# Editing a nanobody against a DUF2917 protein

Target, a DUF2917 domain-containing protein from Anaerolineae, or possibly one domain of it: MATPDAKRITHTMERLSKCKIELLKGYARSEKRHSQMLRIVSGTAWVSMDGEDRILQPGEELKLSHGKHQAVISATGDAPLVYEFCDCQE

Starting nanobody: QVQLVETGGGLVQPGGSLKLSCAASGSSVSNYMNGWYRQAPGKQRELVATMISKYPINSEDSVKGRFTISRDNAKNTVYLQMNSLKPEDTAVYYCNAISKYNAGRDYWGQGTQVTVSS

Folding the sequences together gives this model.
């Protein structure tokens, strides 16, 4: 049996604009941590930093403080996740 | 790194049930977002269900209410309970693990065949 196409599972994202990223449900993305402020625009996010998990709803923010590992972000609800970083220039 | 082995597939009549197991070794399943995917002949692989630690589980609309993902950390095993099986559920089922520390690291089992005869 052929192996699954990993690009369709782990790397499917769309940049909706210069500053907004969309993830489909079931997909995850790593983000570097530079103390930037993550904000959820729509959908529901699971965010893991150094093994600590959180669920974020639209409008909620989380500082991606420096740490040992990257932050891992995934959509957890039925709708696609849209998120942005608050200091991004359009 | 984690190795994943699926078992529990087989031939079942419509309306029947199966429980798939995904035994993990080399790392704890609690370090991962766990998922089940399926691929029918001639079709693209699709998400069936995902499980995140202590948070809600996503599932595909066509299997909602019929399929339930669960996890037993002590046995280091992820499960998929499949009820009310239909011929369209026929596929190879794969378990998947995505690291909580780096999403670029995902792991797949070799799959287990589920066949629902009409």
């Amino acid at each position: 049996m052929a192996t699954p196409d990993a690009k369709r599972i782990t790397h499917t994202m769309e940049r909706l604009s210069k500053c907004k990223i969309e993830l489909l449900k079931g997909y995850a993305r790593s983000e570097k941590r530079h103390s930037q402020m993550l904000r959820i625009v729509s959908g529901t996010a699971w965010v893991s930093m150094d093994g600590e998990d959180r669920i974020l709803q639209p409008g909620e923010e989380l500082k991606l403080s420096h740490g040992k590992h990257q932050a891992v972000i995934s959509a957890t609800g039925d709708a696609p996740l849209v998120y942005e970083f608050c200091d991004c220039q359009e | 790194q984690v190795q994943l082995v699926e078992t529990g597939g087989g031939l079942v009549q419509p309306g029947g049930s199966l429980k798939l197991s995904c035994a993990a070794s080399g790392s704890s399943v609690s370090n991962y977002m766990n998922g089940w995917y399926r691929q029918a002949p001639g079709k693209q692989r699709e998400l069936v269900a995902t499980m995140i630690s202590k948070y809600p589980i996503n599932s595909e609309d066509s299997v909602k209410g019929r399929f339930t993902i669960s996890r037993d950390n002590a046995k280091n095993t992820v499960y998929l309970q499949m009820n009310s099986l239909k011929p369209e559920d026929t596929a190879v089922y794969y378990c998947n693990a995505i690291s909580k520390y780096n999403a670029g690291r995902d792991y797949w089992g070799q799959g287990t065949q589920v066949t629902v005869s009409s």

The site spanned a strand surface carrying target W46, S48, D53, I55 and S74, bordered by loops around K25, D50, H69 and T76. Binder M33, I52 and K100 gathered around target W46, and K100 also formed a salt bridge with target D53. Binder Y101 lay against target D50, G51 and H69, while binder A103 followed target A28 to S30.

Numbering is sequential along each chain, without an antibody scheme. Every structure and outcome here was computed, and none was measured.

## Round 1: Y55->R + Y101->T + D106->K

Modelled with the target, Y55->R + Y101->T + D106->K appeared to be a far weaker binder. Binder Y55 had rested on target I55, Y101 had covered the target's D50 and H69 loops, and D106 had grazed target I9. The variant could not be placed reliably, perhaps because both rings went at once.

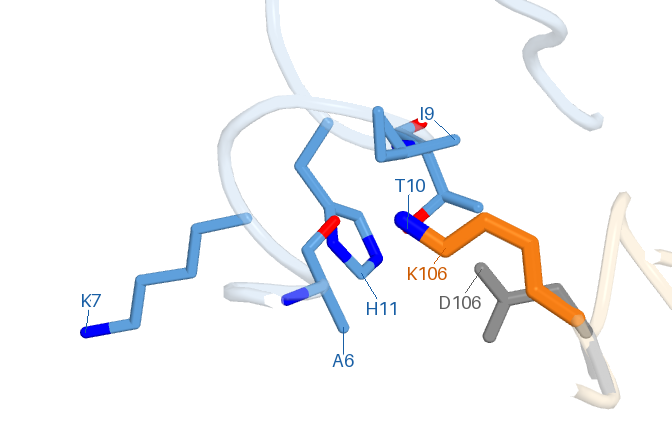
D106->K overlaid on the earlier pose, with the old side chain gray, the new one orange and target residues, including A6, I9 and T10, blue. Here and below, any dashes link polar atoms that lie close in one sampled model; only those that persist from model to model count as bonds in the text.

## Round 2: I52->M + A103->Q + G104->H

The prediction classed I52->M + A103->Q + G104->H as strongly affinity-reducing. Binder I52 had touched target W46 and T76, while A103 and G104 sat by target S30. No convincing complex emerged, and crowding of this close approach by CDR3 is one possible reason.

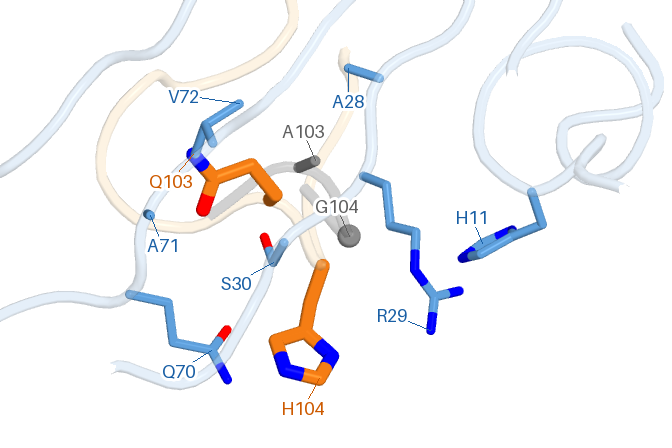
A103->Q + G104->H overlaid on the earlier pose, near target A28, R29 and S30.

## Round 3: R105->Q

Following R105->Q, the target was predicted to be bound better, and this became the best design so far. Neither side chain made a lasting target contact. Binder L47 gained packing against target G26, but the contacts offer no direct explanation.

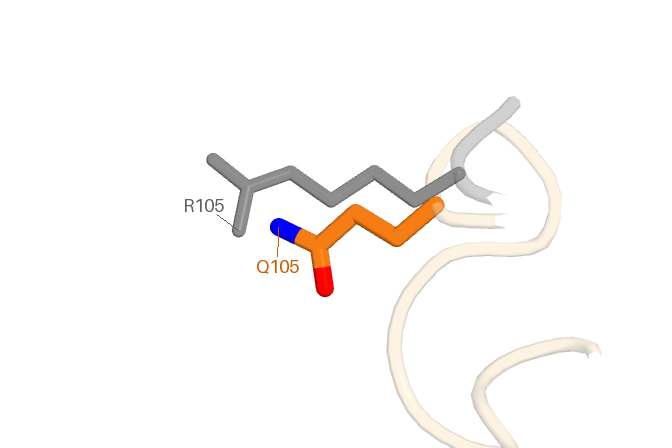
R105->Q, with no target residue near enough to draw.

## Round 4: I57->L + K100->R + Y101->M

Introducing I57->L + K100->R + Y101->M gave much looser predicted binding. Binder I57 had shared a backbone hydrogen bond with target G77, and K100 had engaged target W46, S48 and D53. Although arginine kept the charge, the variant found no dependable position. Its broader tip or the loss of the Y101 ring could have contributed.

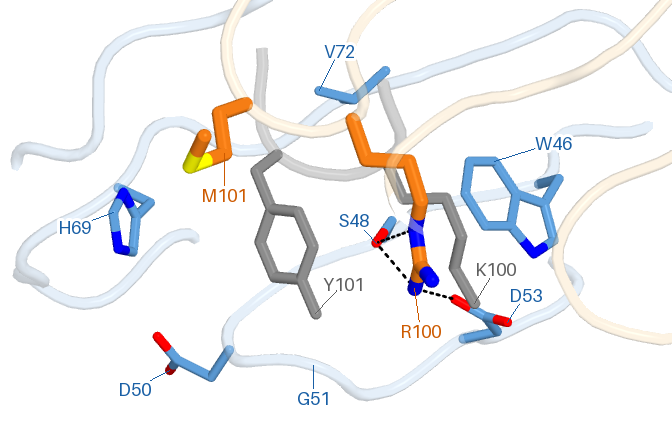
K100->R + Y101->M beside target W46, D50, D53 and H69.

## Round 5: K54->S + Y55->S + I98->E

In the model, K54->S + Y55->S + I98->E seemed a far weaker binder. In the best design so far, binder K54 and Y55 had no persistent contacts, and I98 brushed target G26 and A28. Placement became uncertain, possibly because a carboxylate there would shed water without gaining a countercharge.

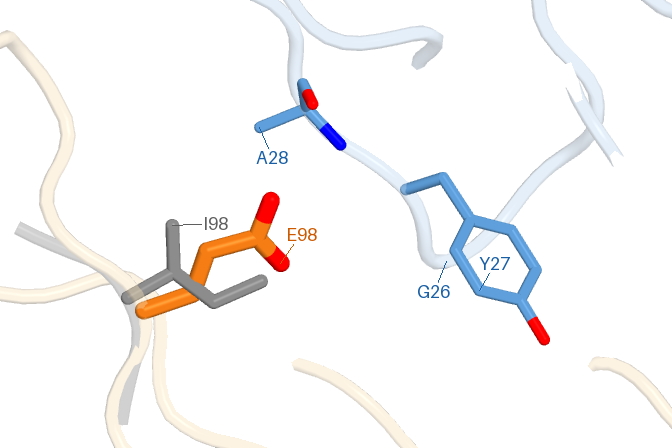
I98->E superimposed on the earlier pose, by target G26, Y27 and A28.

## Round 6: M33->F

M33->F alone was computed to reduce affinity sharply. The methionine had lain lightly between target G26 to A28, W46 and S74, and phenylalanine left no credible binding mode. This space probably suits a flexible chain better than a rigid ring.

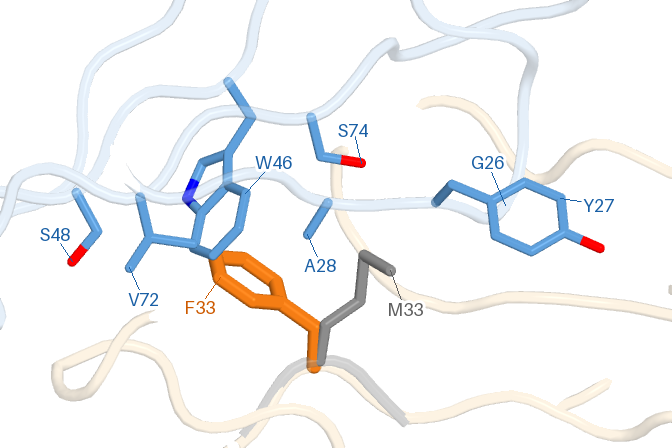
M33->F overlaid on the earlier pose, among target A28, W46 and S74.

## Round 7: S99->Y

After S99->Y, the target was expected to be bound less well than by the best design so far. Like serine, tyrosine only skimmed target V72. Contacts appeared elsewhere, including a backbone hydrogen bond between binder Y101 and target Q70, so the decline has no obvious structural cause.

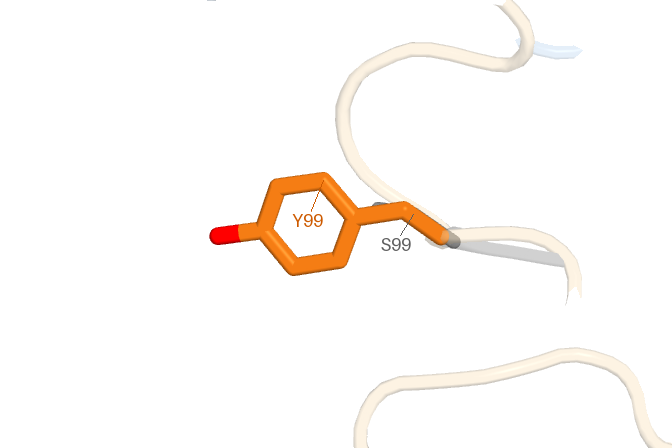
S99->Y, with no target residue within drawing range.

## Round 8: I52->T + I57->P + Y101->D + D106->Q

With I52->T + I57->P + Y101->D + D106->Q, modelled binding loosened greatly, and no trustworthy complex remained. Threonine offered target W46 less hydrophobic surface, proline constrained the backbone that had paired with target G77, and aspartate brought like charge toward target D50. Any of these might have hurt.

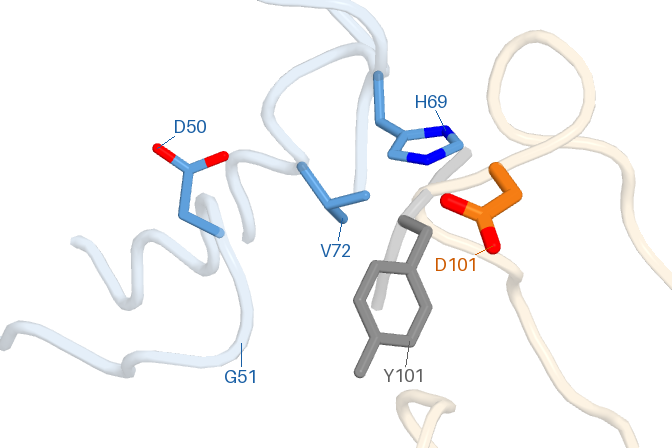
Y101->D beside target D50, G51 and H69.

## Round 9: T50->K + I52->V + I98->Y + Y101->F

The modelled T50->K + I52->V + I98->Y + Y101->F variant looked like a much weaker binder, with no well-defined orientation. Binder T50 and I98 had both just reached target G26, so larger replacements may have crowded that loop. Valine also shortened the side chain facing target W46.

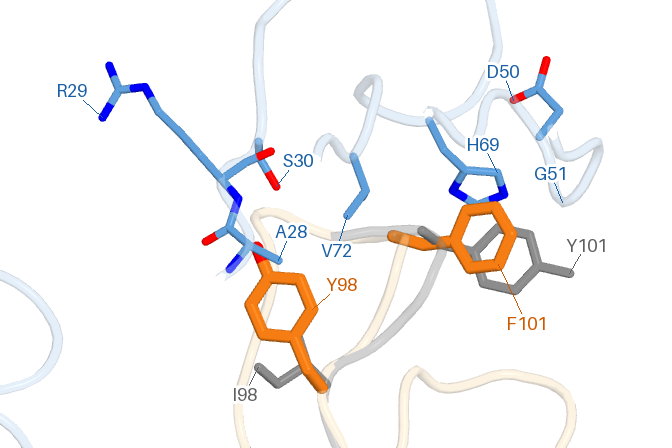
Y101->F + I98->Y laid over the earlier pose, near target A28, D50 and H69.

## Round 10: S59->F + S99->G + Y101->F + D106->E

The calculation marked S59->F + S99->G + Y101->F + D106->E as affinity-reducing. Binder F101 still covered target D50, G51 and H69, so that packing did not require the hydroxyl. Backbone hydrogen bonds from binder position 59 to target K25 and from binder I57 to target G77 disappeared, which may account for the decline.

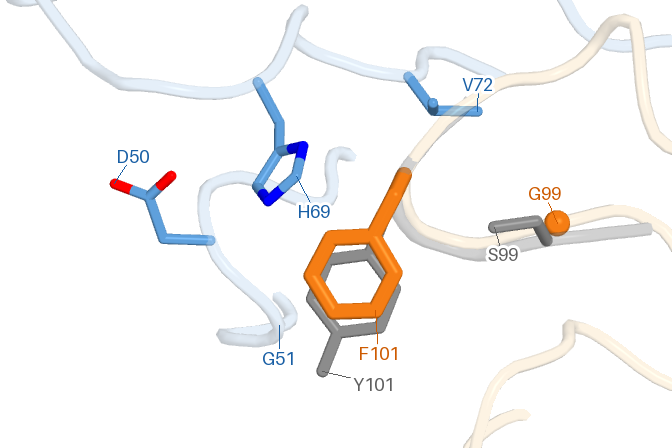
Y101->F + S99->G near target D50, H69 and V72.

## Round 11: S53->R + Y101->S + N102->S

Following S53->R + Y101->S + N102->S, the predicted hold on the target was far worse. Binder S53 had sat near target D53, where arginine could in principle form a salt bridge, but no reliable arrangement was found. Losing the Y101 ring and shortening N102, which had hydrogen-bonded to target S30, were plausible costs.

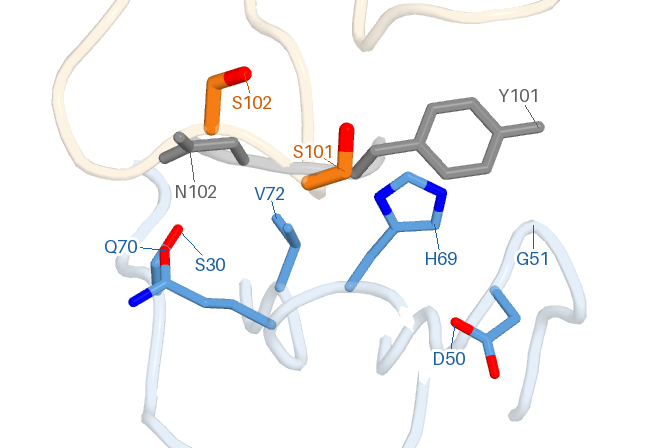
Y101->S + N102->S overlaid on the earlier pose, by target S30, D50 and H69.

## Round 12: N58->I + S59->N + D106->N

Introducing N58->I + S59->N + D106->N tightened predicted binding, and all three joined R105->Q in the best design so far. The pose shifted. Binder position 58 gave up hydrogen bonds to target G26 and G77, position 59 traded its bond to target K25 for one to the T76 backbone, and N106 had no regular contact.

Binder I52 gained packing on target D53, while I57 let go of target T76 and G77. With so much lost, the contacts do not readily explain the gain.

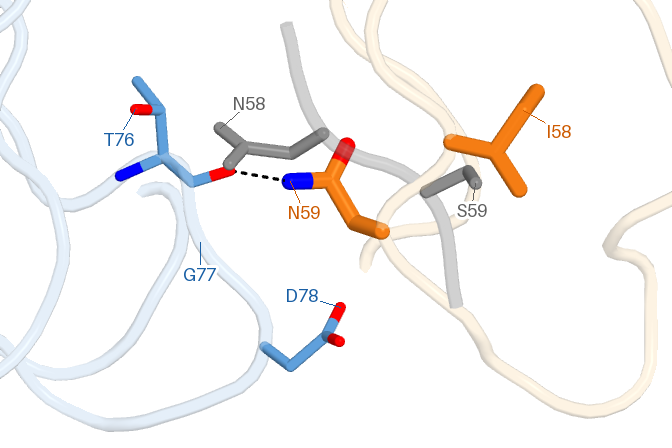
N58->I + S59->N near target T76, G77 and D78, with the old binder laid onto the new pose.

## Round 13: S53->T + Y101->N + N106->T

Modelled in complex, S53->T + Y101->N + N106->T seemed a far weaker binder and could not be positioned with confidence. Binder S53 had leaned on target D53, and N106 had been free of the target. Asparagine at 101 probably offered the target's D50 and H69 loops too little surface, though that edit was not isolated.

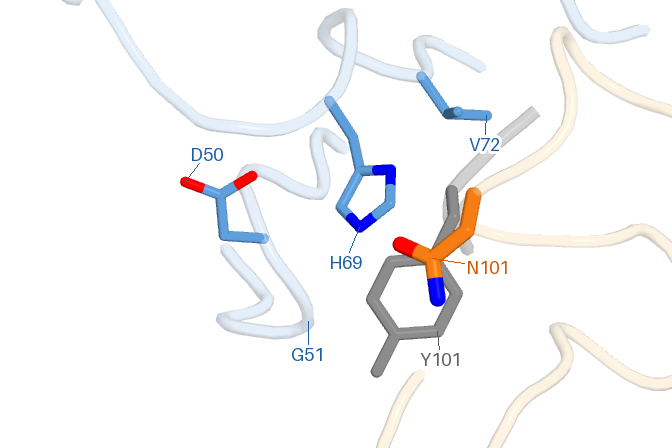
Y101->N superimposed on the earlier pose, beside target D50, G51 and H69.

## Round 14: I52->F + I58->P + Y101->L + G104->L

I52->F + I58->P + Y101->L + G104->L was predicted to be strongly affinity-reducing. In a shifted pose, binder F52 lay against target W46, I55 and T76, P58 grazed T76, and L104 made no consistent contact. Binder L101 left target D50, G51 and H69 and only brushed Q70 and V72, suggesting that hydrophobicity alone could not replace the ring.

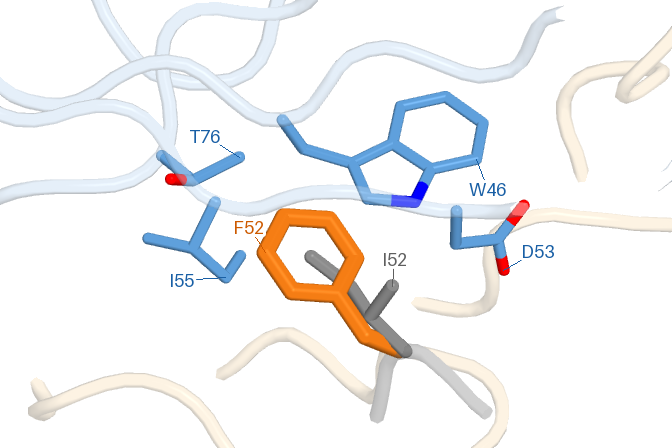
I52->F among target W46, D53, I55 and T76.

## Round 15: S99->N + Y101->S + G104->T + N106->Y

After S99->N + Y101->S + G104->T + N106->Y, the target was expected to be bound far less well. The pose moved, and binder S101 kept target H69 but lost D50 and G51. A new hydrogen bond from binder S53 to target D53 apparently did not compensate.

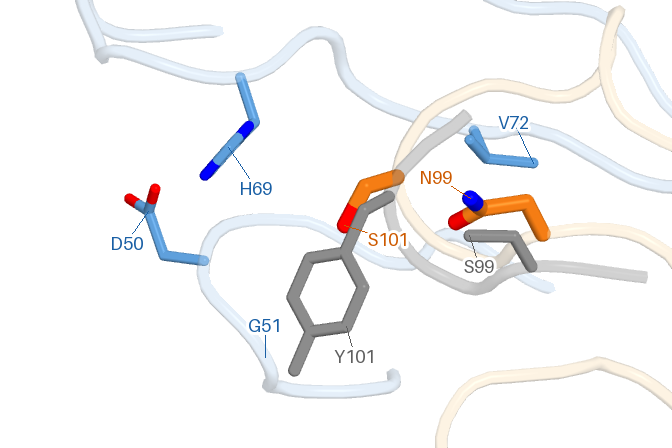
Y101->S + S99->N near target D50, H69 and V72.

## Round 16: V29->I

With V29->I, predicted binding held about steady, and the edit was not kept. Neither residue at this CDR1 position engaged the target, which fits the indifference to an extra carbon.

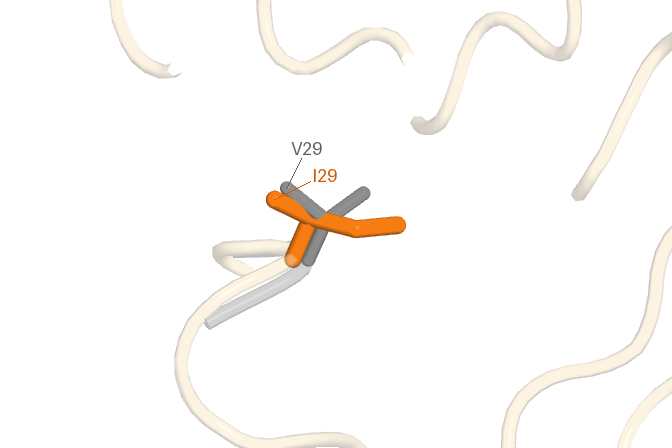
V29->I, with no target residue close enough to show.

## Round 17: I52->F + S53->G + Y55->L + N59->S

The modelled I52->F + S53->G + Y55->L + N59->S variant appeared to be a stronger binder and became the best design so far. As the pose shifted, binder F52 settled on target W46 and T76, L55 reached target I55, and S59 recovered its backbone hydrogen bond to target K25. Binder K100 lost its backbone bond to target S48.

Better hydrophobic cover of target W46 and I55 is a reasonable reading, perhaps with G53 making room, but no single edit can take the credit.

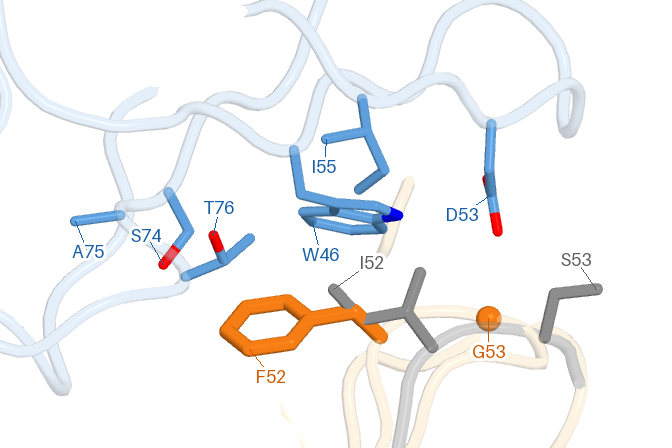
I52->F + S53->G beside target W46, D53, I55 and T76.

## Round 18: I58->N

The reversion I58->N was computed to reduce affinity greatly. Isoleucine had made no sustained target contact, whereas asparagine grazed target D78, and binder K100 regained its bond to target S48. The contacts do not explain the drop, although an effect on CDR2 conformation is possible.

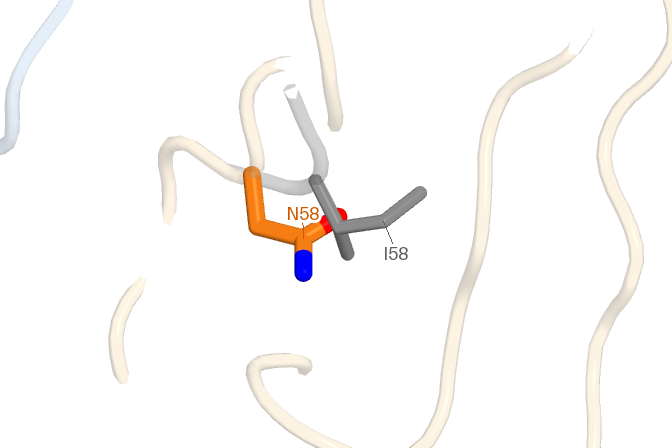
I58->N, with no target residue near enough to draw.

## What this target wants from a binder

The best design overall came from round 17 and carried I52->F + S53->G + Y55->L + N58->I + R105->Q + D106->N. It was predicted to bind far better than the start, through a confidently modelled interface.

Final sequence: QVQLVETGGGLVQPGGSLKLSCAASGSSVSNYMNGWYRQAPGKQRELVATMFGKLPIISEDSVKGRFTISRDNAKNTVYLQMNSLKPEDTAVYYCNAISKYNAGQNYWGQGTQVTVSS

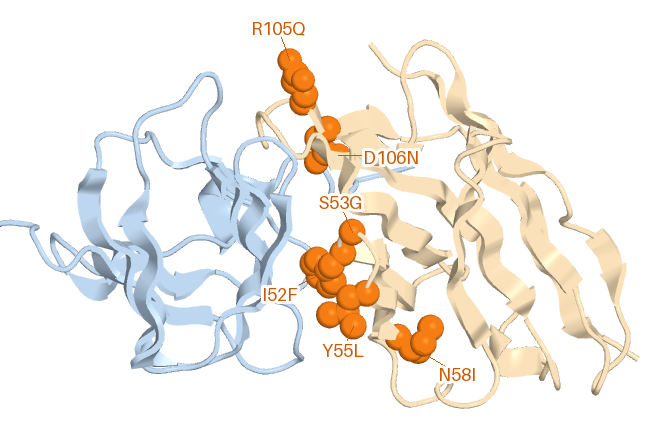
The final complex, with the target pale blue, the binder pale orange and side chains that differ from the start as orange spheres.

The predictions favor hydrophobic cover over target W46 and I55, supplied by a flexible methionine at binder 33, phenylalanine at 52 and leucine at 55, with glycine at 53. Those CDR2 residues are supported only as a group. Isoleucine at binder 58 over asparagine, and glutamine at 105 over arginine, each have support from a single edit, despite making no lasting target contact.

In CDR3, the predictions favor keeping binder K100 across target W46 and paired with target D53, an aromatic ring at binder 101 against target D50, G51 and H69, and small residues at binder 103 and 104 beside target S30. Every variant that replaced Y101 fared worse, though always with other edits present, and only phenylalanine ever preserved its full packing.

The predictions argue against phenylalanine at binder 33 and tyrosine at 99 and, more tentatively, against charge or extra bulk at 98 and non-aromatic residues at 101. Added hydrogen bonds were a poor guide to predicted affinity here, since they also appeared in variants that fared worse.